Engineer: The target is a thioredoxin family protein from an unclassified Salinisphaera, possibly just one domain of it: MIGTTRLTPQALEQRLADGGRPLLVTFIKPDCPWCERQIPQLEELAAQWGDRVDIALVDLADDPSLVQTHELRGAPTLMLFQDGQRLGVKNGFQRRQQLDAFLQHHAGDAA

The starting nanobody, numbered sequentially like the target, is: QVQLQESGGGLVQPGGSLRLSCAASGTLADILSIGWYRQAPGKERELVASINFGDGTIYAESVEGRFTISRDNVKNTLYLQMNSLKPEDTAMYYCRDDWGDSWGQGTQVTVSS

In silico complex, binder last:
């Protein structure tokens, strides 16, 4: 799947259980100016990484319990998963270049 | 949750300036994004300016070039410098921690001759 995908909390849970390609999840919330800024950066990232990393958005309004489940301390928060394991976390807005470096460090040239 | 208290509002003539302050009860540096919002009578609250942990800023188009958001992490205070004030800037101004949806009580800015 190329581009960013909005996942329900249930779809996120299933995707984490299924494993496969690395998954970059961005947790967002309503009325979040920096979440709005984050989305274009993720679309640019997806143009480069979308064949190697799945990129998804999860809205905390859909399930506030995810705050405790993932120990979230702010929004946006970006988490990279592989085979059910959390590889890394970025708290707060990240520019595309910062996300490139984050993915290179954890997901490398696996593709 | 951080507690927030705004101050610095008042009555000012068009073209005047005000500086709003927002005192935070917690550690301001730990807040990923915090900003100023305003609500004029009969209208919905709107974003005025926001600052993130890396000092990136967002401004509403209507205030860009006239307003400056800043913060002092030592004093735990967020500021909004408002220059070249216009009657349409009249509103209640609120400080907001975007994560916890914490709002201050607001400070009134009235721009009138």
């Amino acid at each position: 799947m190329i581009g960013t995908t909005r996942l329900t909390p249930q779809a996120l849970e299933q995707r984490l259980a299924d494993g496969g390609r690395p998954l970059l999840v961005t947790f967002i919330k309503p009325d979040c100016p920096w979440c709005e800024r984050q989305i274009p950066q993720l679309e640019e990232l997806a143009a480069q990484w979308g064949d190697r990393v799945d990129i998804a958005l999860v809205d905390l309004a859909d399930d506030p319990s995810l705050v405790q489940t993932h120990e979230l301390r702010g929004a946006p928060t970006l988490m990279l998963f592989q085979d059910g394991q959390r590889l890394g976390v970025k708290n707060g807005f990240q520019r595309r270049q910062q996300l490139d470096a984050f993915l290179q460090h954890h997901a490398g040239d696996a593709a | 949750q951080v507690q927030l208290q705004e101050s610095g509002g008042g009555l000012v003539q068009p073209g005047g300036s005000l500086r709003l302050s927002c005192a935070a009860s917690g550690t301001l540096a730990d807040i990923l994004s915090i900003g100023w919002y305003r609500q004029a009578p009969g209208k919905e609250r709107e974003l005025v300016a926001s600052i993130n942990f890396g000092d990136g800023t967002i401004y509403a188009e209507s205030v860009e070039g006239r307003f400056t958001i800043s913060r002092d992490n030592v004093k735990n205070t967020l500021y909004l410098q408002m220059n070249s004030l216009k009657p349409e800037d009249t509103a209640m101004y609120y400080c907001r921690d975007d994560w916890g949806d914490s709002w201050g009580q607001g400070t009134q800015v009235t721009v009138s001759s």

Analyst: All structures and binding effects here are inferred by computation, not observed.

Engineer: The first trial puts isoleucine in place of the binder's Asp98, in CDR3. What is the prediction for binding?

Analyst: Likely comparable to the starting design, which remains the working design. Both residues hydrogen-bond to the target's Lys29 through their backbone, which needs no particular side chain. Isoleucine also reaches the target's Pro33, without evident benefit.

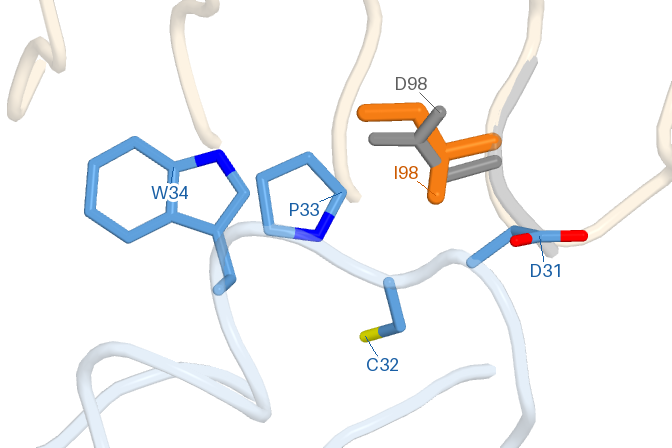
Isoleucine replaces binder Asp98 near target Asp31, Pro33 and Trp34, with the old side chain gray, the new one orange and target residues blue. Here and below, any dashes link polar atoms that lie close in one sampled model; only those that persist from model to model count as bonds in the text.

Engineer: Could phenylalanine in place of Ile51 and tyrosine in place of Asn52, both in CDR2, cost the binder some grip?

Analyst: Yes, the predicted grip loosens, so neither is kept. Position 51 only grazes the target's Trp34 either way. Tyrosine keeps asparagine's contact with Trp34 and adds the target's Gly92 and Phe93, but the binder's Leu32 and Ser33 lose their packing. The added bulk may displace CDR1, though this trial cannot separate the substitutions.

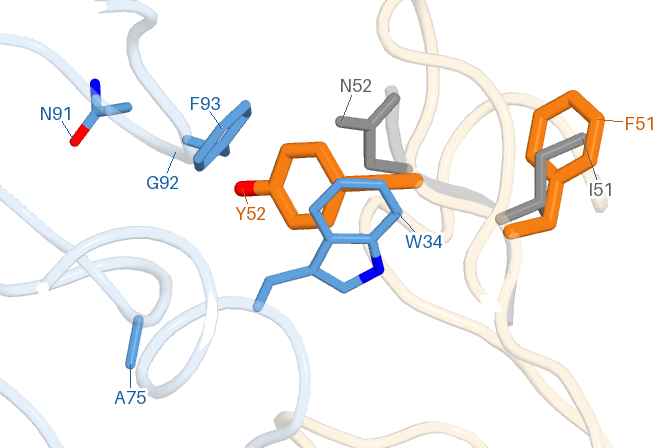
Phenylalanine and tyrosine replace binder Ile51 and Asn52 near target Trp34, Gly92 and Phe93.

Engineer: How do asparagine in place of Arg96 and isoleucine in place of Trp99, in CDR3, affect the thermodynamics of binding?

Analyst: Predicted favourability drops sharply, and both are discarded. Arg96 lies against the target's Asp31 and hydrogen-bonds to its backbone, despite the like charge of Lys29 nearby; asparagine makes no lasting contact. Trp99 spreads across the target's Lys29, Leu60, Val67 and the loop from Leu72 to Ala75, while isoleucine reaches only Arg73 and Gly74. Either loss could matter.

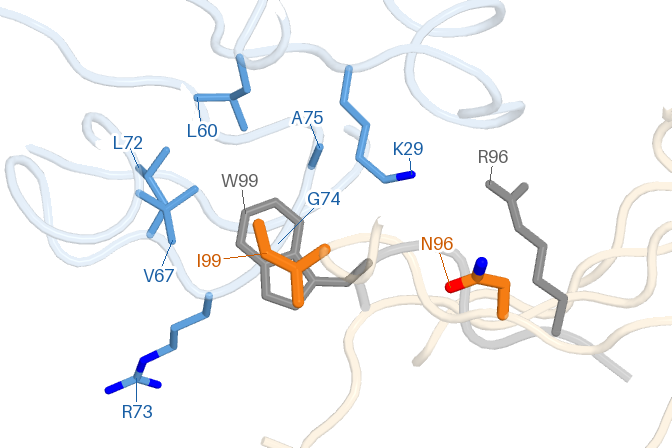
Asparagine and isoleucine replace binder Arg96 and Trp99, shown with target Lys29, Leu60, Val67 and Leu72 to Ala75.

Engineer: True or false: phenylalanine in place of Leu32, in CDR1, would favor binding.

Analyst: True, by prediction, and it joins the working design. Leucine touches the target's Gly74 and Asn91. Phenylalanine keeps those and adds Arg73, Ala75 and Gly92. Glycine and alanine leave the backbone accessible, which probably suits a broad, flat ring.

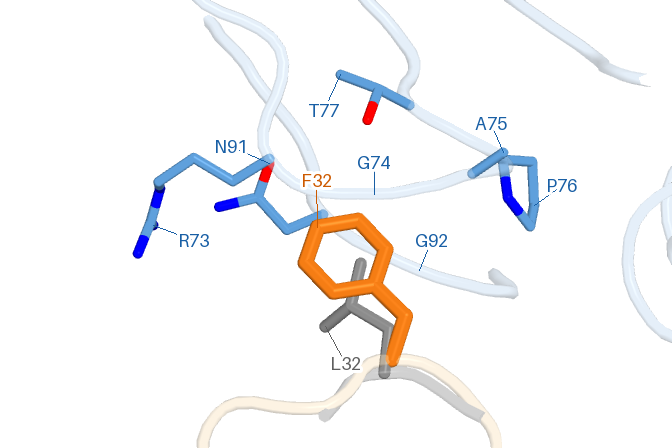
Phenylalanine replaces binder Leu32 beside target Arg73 to Ala75, Asn91 and Gly92.

Engineer: What is the expected outcome of tyrosine in place of Asn52 on its own?

Analyst: Probably much weaker binding, so asparagine stays. Tyrosine again extends beyond the target's Trp34 to Gly92 and Phe93, and the binder's Ser33 again loses Trp34. The ring may disturb a close fit there, despite touching more of the target.

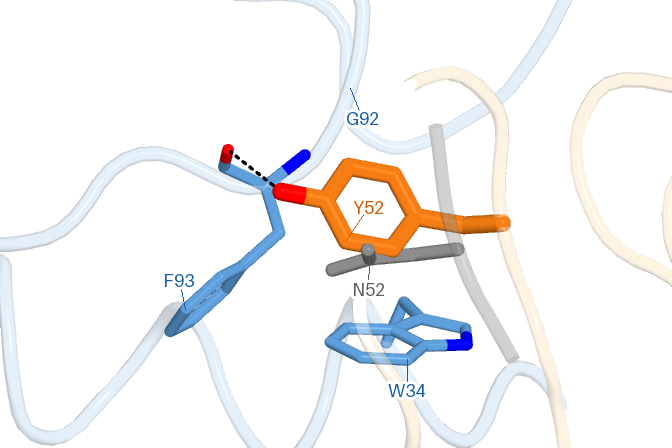
Tyrosine replaces binder Asn52 near target Trp34, Gly92 and Phe93.

Engineer: Give the expected outcome for leucine in place of Ser33, in CDR1.

Analyst: Likely severely impaired relative to the working design, so it is dropped. Serine sits against the target's Trp34, whereas with leucine the binder cannot be placed reliably. There may be room only for a small side chain.

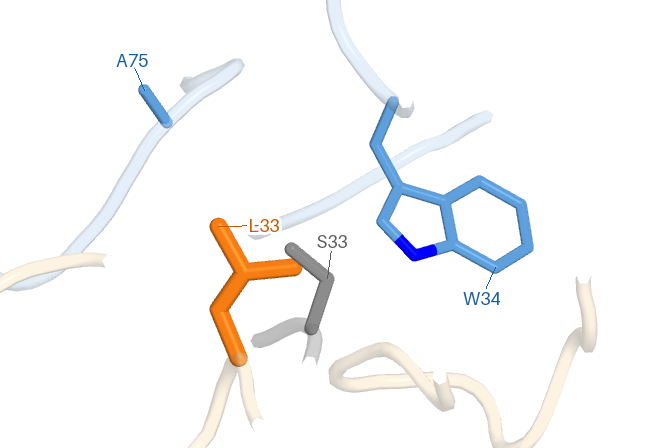
Leucine replaces binder Ser33 near target Trp34 and Ala75.

Engineer: Could leucine in place of Gly54 and glutamine in place of Gly56, in CDR2, loosen the grip?

Analyst: No, the modelled grip tightens, and both carry forward. Gly54 has no stable contact, while leucine brushes the target's Asn91, Phe93 and Gln94. Glutamine rests against the target's Trp34, which Gly56 only skims, and the binder's Phe53 gains the target's Gly92. Fuller coverage may explain the gain, but neither substitution can be credited alone.

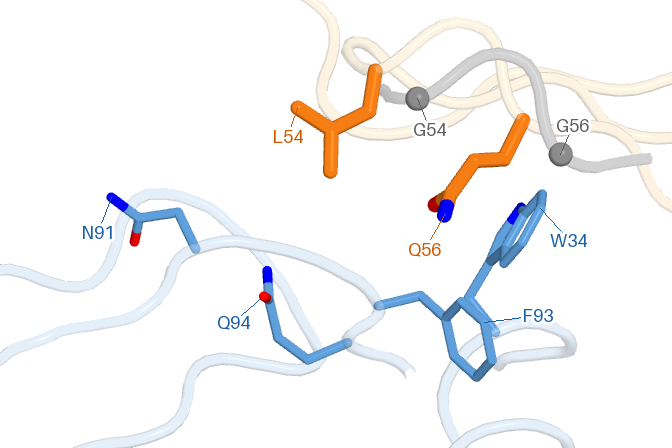
Leucine and glutamine replace binder Gly54 and Gly56 near target Trp34, Asn91, Phe93 and Gln94.

Engineer: How does the favourability of binding respond to leucine in place of Phe32?

Analyst: It is predicted to fall steeply, so phenylalanine stays. Leucine holds the target's Gly74 and Ala75 but gives up Arg73, Asn91 and Gly92. This supports the idea that the ring helps by spanning both target loops.

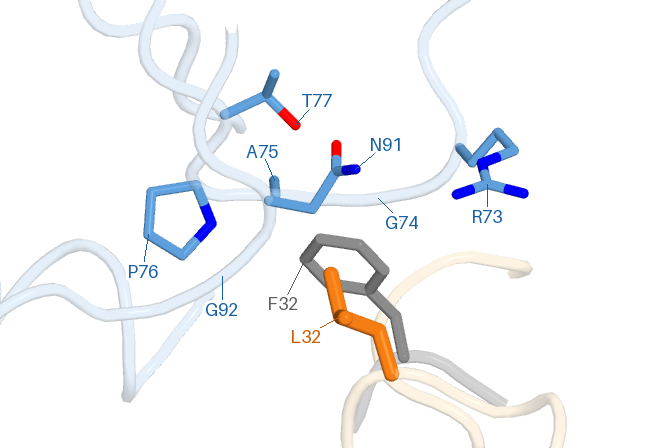
Leucine replaces binder Phe32 beside target Arg73 to Ala75, Asn91 and Gly92.

Engineer: True or false: valine in place of Asn52 would favor binding.

Analyst: False; it is expected to disfavor binding strongly and is not kept. Asparagine nestles against the target's Trp34, but the valine variant has no dependable binding pose. Since both tyrosine and this compact, branched residue fare badly, asparagine's shape or polar amide may matter as well as its size.

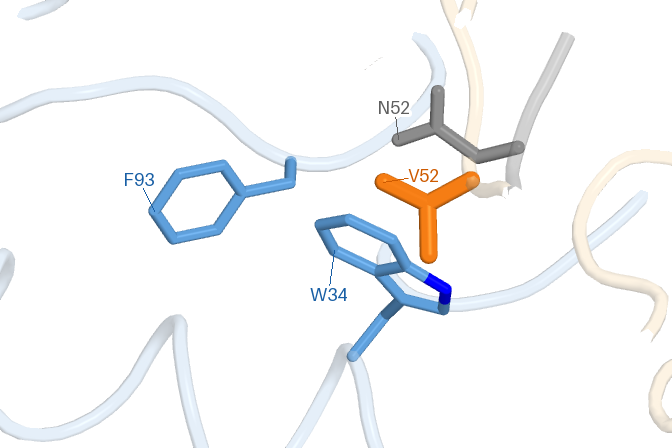
Valine replaces binder Asn52 near target Trp34 and Phe93, with the variant overlaid on the earlier design's pose.

Engineer: What should we expect from arginine in place of Trp99?

Analyst: Probably greatly diminished binding, so tryptophan stays. Arginine holds none of tryptophan's contacts, and the binder's Arg96 also loses the target's Asp31. A positive charge seems ill suited to a largely hydrophobic patch bordered by the target's Lys29 and Arg73. Tryptophan may also steady the rest of CDR3.

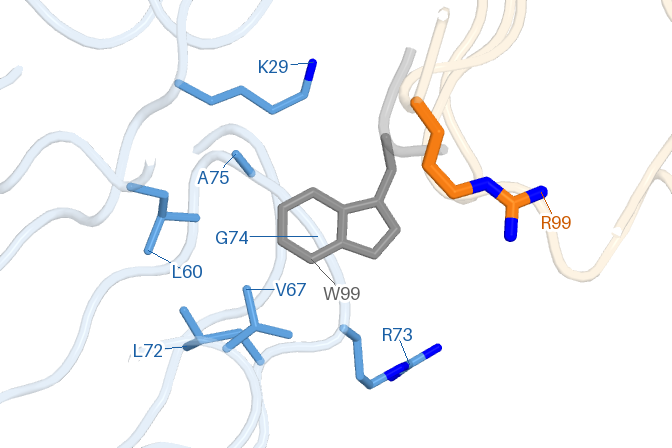
Arginine replaces binder Trp99 near target Lys29, Leu60, Val67 and Leu72 to Ala75.

Engineer: Report the expected outcome of phenylalanine in place of Gln56.

Analyst: Likely far poorer binding than the working design, which keeps glutamine. Both residues contact the target's Trp34, and phenylalanine adds Phe93. The contacts don't explain the loss, though a rigid, nonpolar ring may fit worse than a flexible, polar chain.

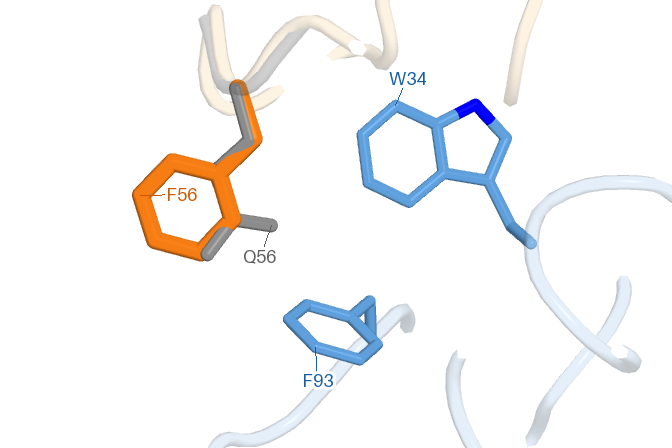
Phenylalanine replaces binder Gln56 near target Trp34 and Phe93.

Engineer: Could glutamate in place of Asp98 cost some grip?

Analyst: No, the predicted grip tightens, and glutamate enters the working design. The backbone hydrogen bond to the target's Lys29 persists, and the longer side chain reaches Pro33. Isoleucine reaches Pro33 too without a gain, so that contact is not the whole explanation. Combining reach with negative charge may help, although the two trials start from different designs.

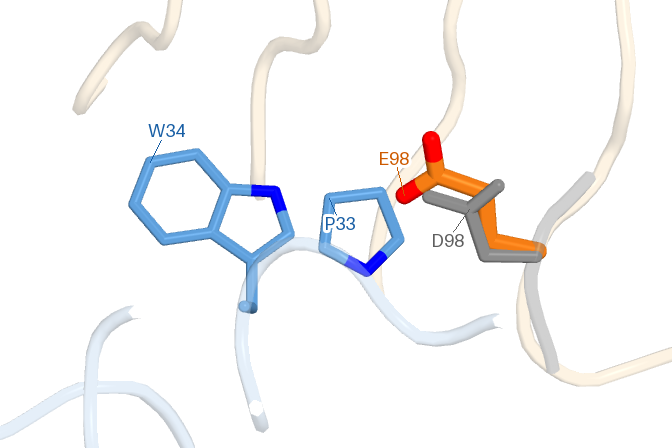
Glutamate replaces binder Asp98 near target Pro33 and Trp34.

Engineer: How is favourability affected by tyrosine in place of Phe53 and histidine in place of Thr57, in CDR2?

Analyst: It is essentially unaffected in the predictions, so neither is adopted. Tyrosine keeps phenylalanine's packing on the target's Asn91 and adds a hydrogen bond to its backbone. Thr57 only grazes the target's Trp34, while histidine's backbone hydrogen-bonds to Arg37. Such bonds may do little more than replace bonds to water.

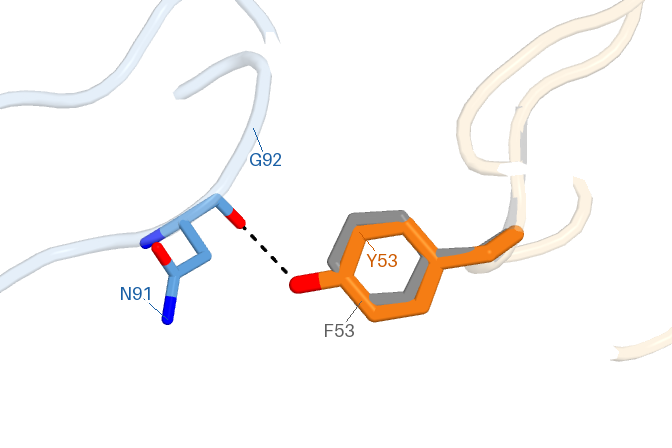
Tyrosine replaces binder Phe53 near target Asn91 and Gly92.

Engineer: True or false: proline in place of Ile51 would favor binding.

Analyst: False; predicted binding suffers badly, and isoleucine stays. Ile51 scarcely meets the target's Trp34, yet proline leaves the binder without a credible pose. Proline restricts the backbone and lacks an amide hydrogen, so it may distort the strand supporting the binder's Ser50 and Asn52.

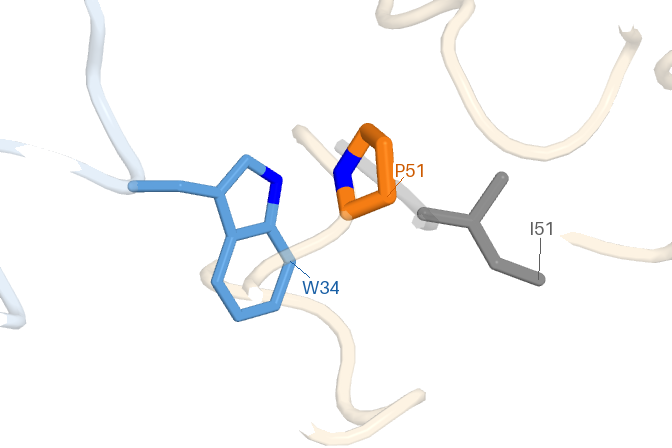
Proline replaces binder Ile51 near target Trp34, with the variant overlaid on the earlier design's pose.

Engineer: What is the expected outcome of valine in place of Gln56?

Analyst: Probably diminished binding, so glutamine remains. Valine also sits against the target's Trp34, and the binder's Ser50 gains packing there, so lost contacts are not the explanation. As with phenylalanine, giving up polarity may be the cost.

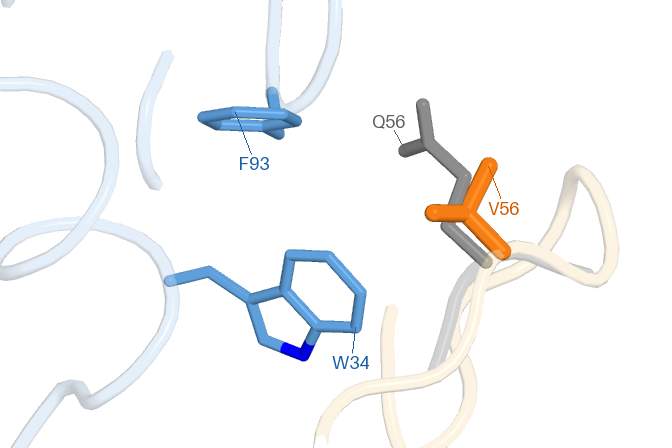
Valine replaces binder Gln56 near target Trp34 and Phe93.

Engineer: Give the prediction for tyrosine in place of Ser50, in CDR2.

Analyst: Binding is likely much impaired, and the working design keeps serine. Ser50 hydrogen-bonds to the target's Trp34; with tyrosine, no trustworthy pose emerges. Tyrosine also has a hydroxyl, but carries it much farther out, on a ring that probably crowds Trp34.

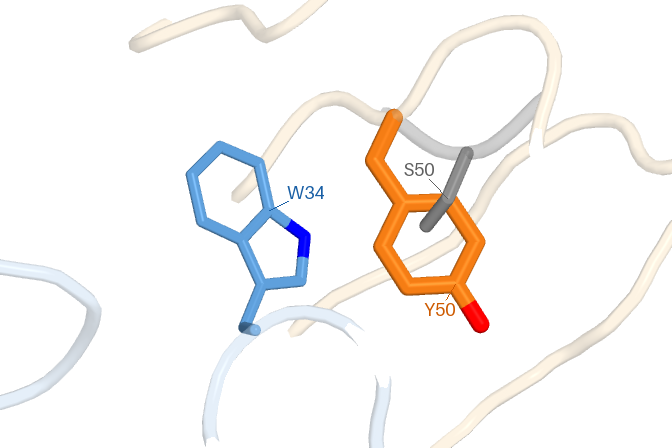
Tyrosine replaces binder Ser50 near target Trp34.

Engineer: Could aspartate in place of Gln56 and leucine in place of Ile58, in CDR2, weaken the grip?

Analyst: No, the modelled grip stays about as before, and the working design is unchanged. Aspartate keeps contact with the target's Trp34 and adds a salt bridge to Arg95. Leucine, like isoleucine, covers the target's Pro33, Trp34 and Arg37. This fits a preference for polarity at position 56, though the two effects could offset each other.

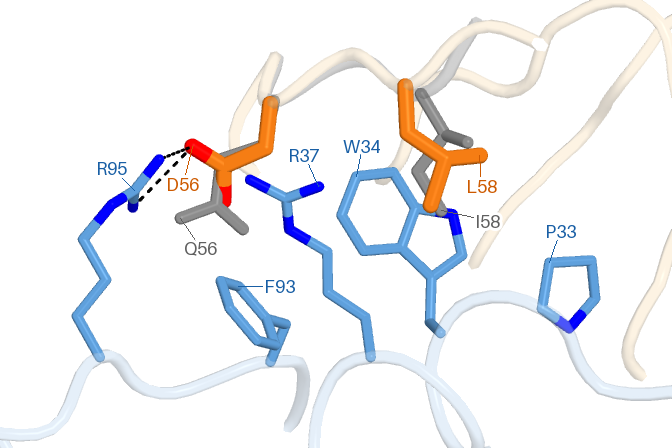
Aspartate and leucine replace binder Gln56 and Ile58 near target Pro33, Trp34, Arg37, Phe93 and Arg95.

Engineer: Which design comes out best overall?

Analyst: The one carrying Phe32, Leu54, Gln56 and Glu98. It is predicted to bind far better than the start, with a confidently modelled interface: QVQLQESGGGLVQPGGSLRLSCAASGTLADIFSIGWYRQAPGKERELVASINFLDQTIYAESVEGRFTISRDNVKNTLYLQMNSLKPEDTAMYYCRDEWGDSWGQGTQVTVSS

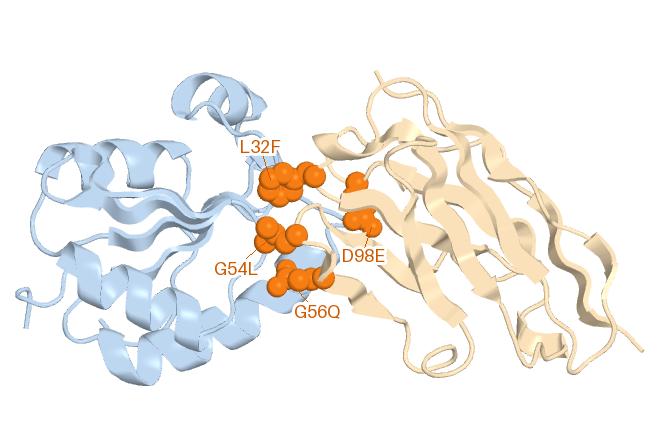
The final complex shows the target in pale blue and the binder in pale orange, with side chains that differ from the start as orange spheres.

Engineer: What does this target want from a binder?

Analyst: The predictions favor large aromatics on the target's loop around Gly74. The binder's Trp99 links that loop to Leu60 and Val67, and its Phe32 links it to Asn91 and Gly92, with Phe53 also resting on Asn91.

Around the target's helical Trp34, they favor small polar residues close in, namely the binder's Ser33, Ser50 and Asn52, and a polar side chain such as glutamine at 56. The binder's Leu47 and Ile58 supply hydrophobic packing on the target's Pro33. Leu54 accompanies a predicted gain but has no firm contact in the final model.

Near the target's Lys29, the favored arrangement has the binder's Asp101 forming a salt bridge, Glu98 making a backbone hydrogen bond while reaching Pro33, and Arg96 holding Asp31.

The predictions argue against bulk at binder positions 33, 50 and 52, valine at 52, hydrophobic residues at 56, proline at 51, and giving up the rings at 32 or 99. Extra contacts alone do not ensure better predicted binding, especially around Trp34.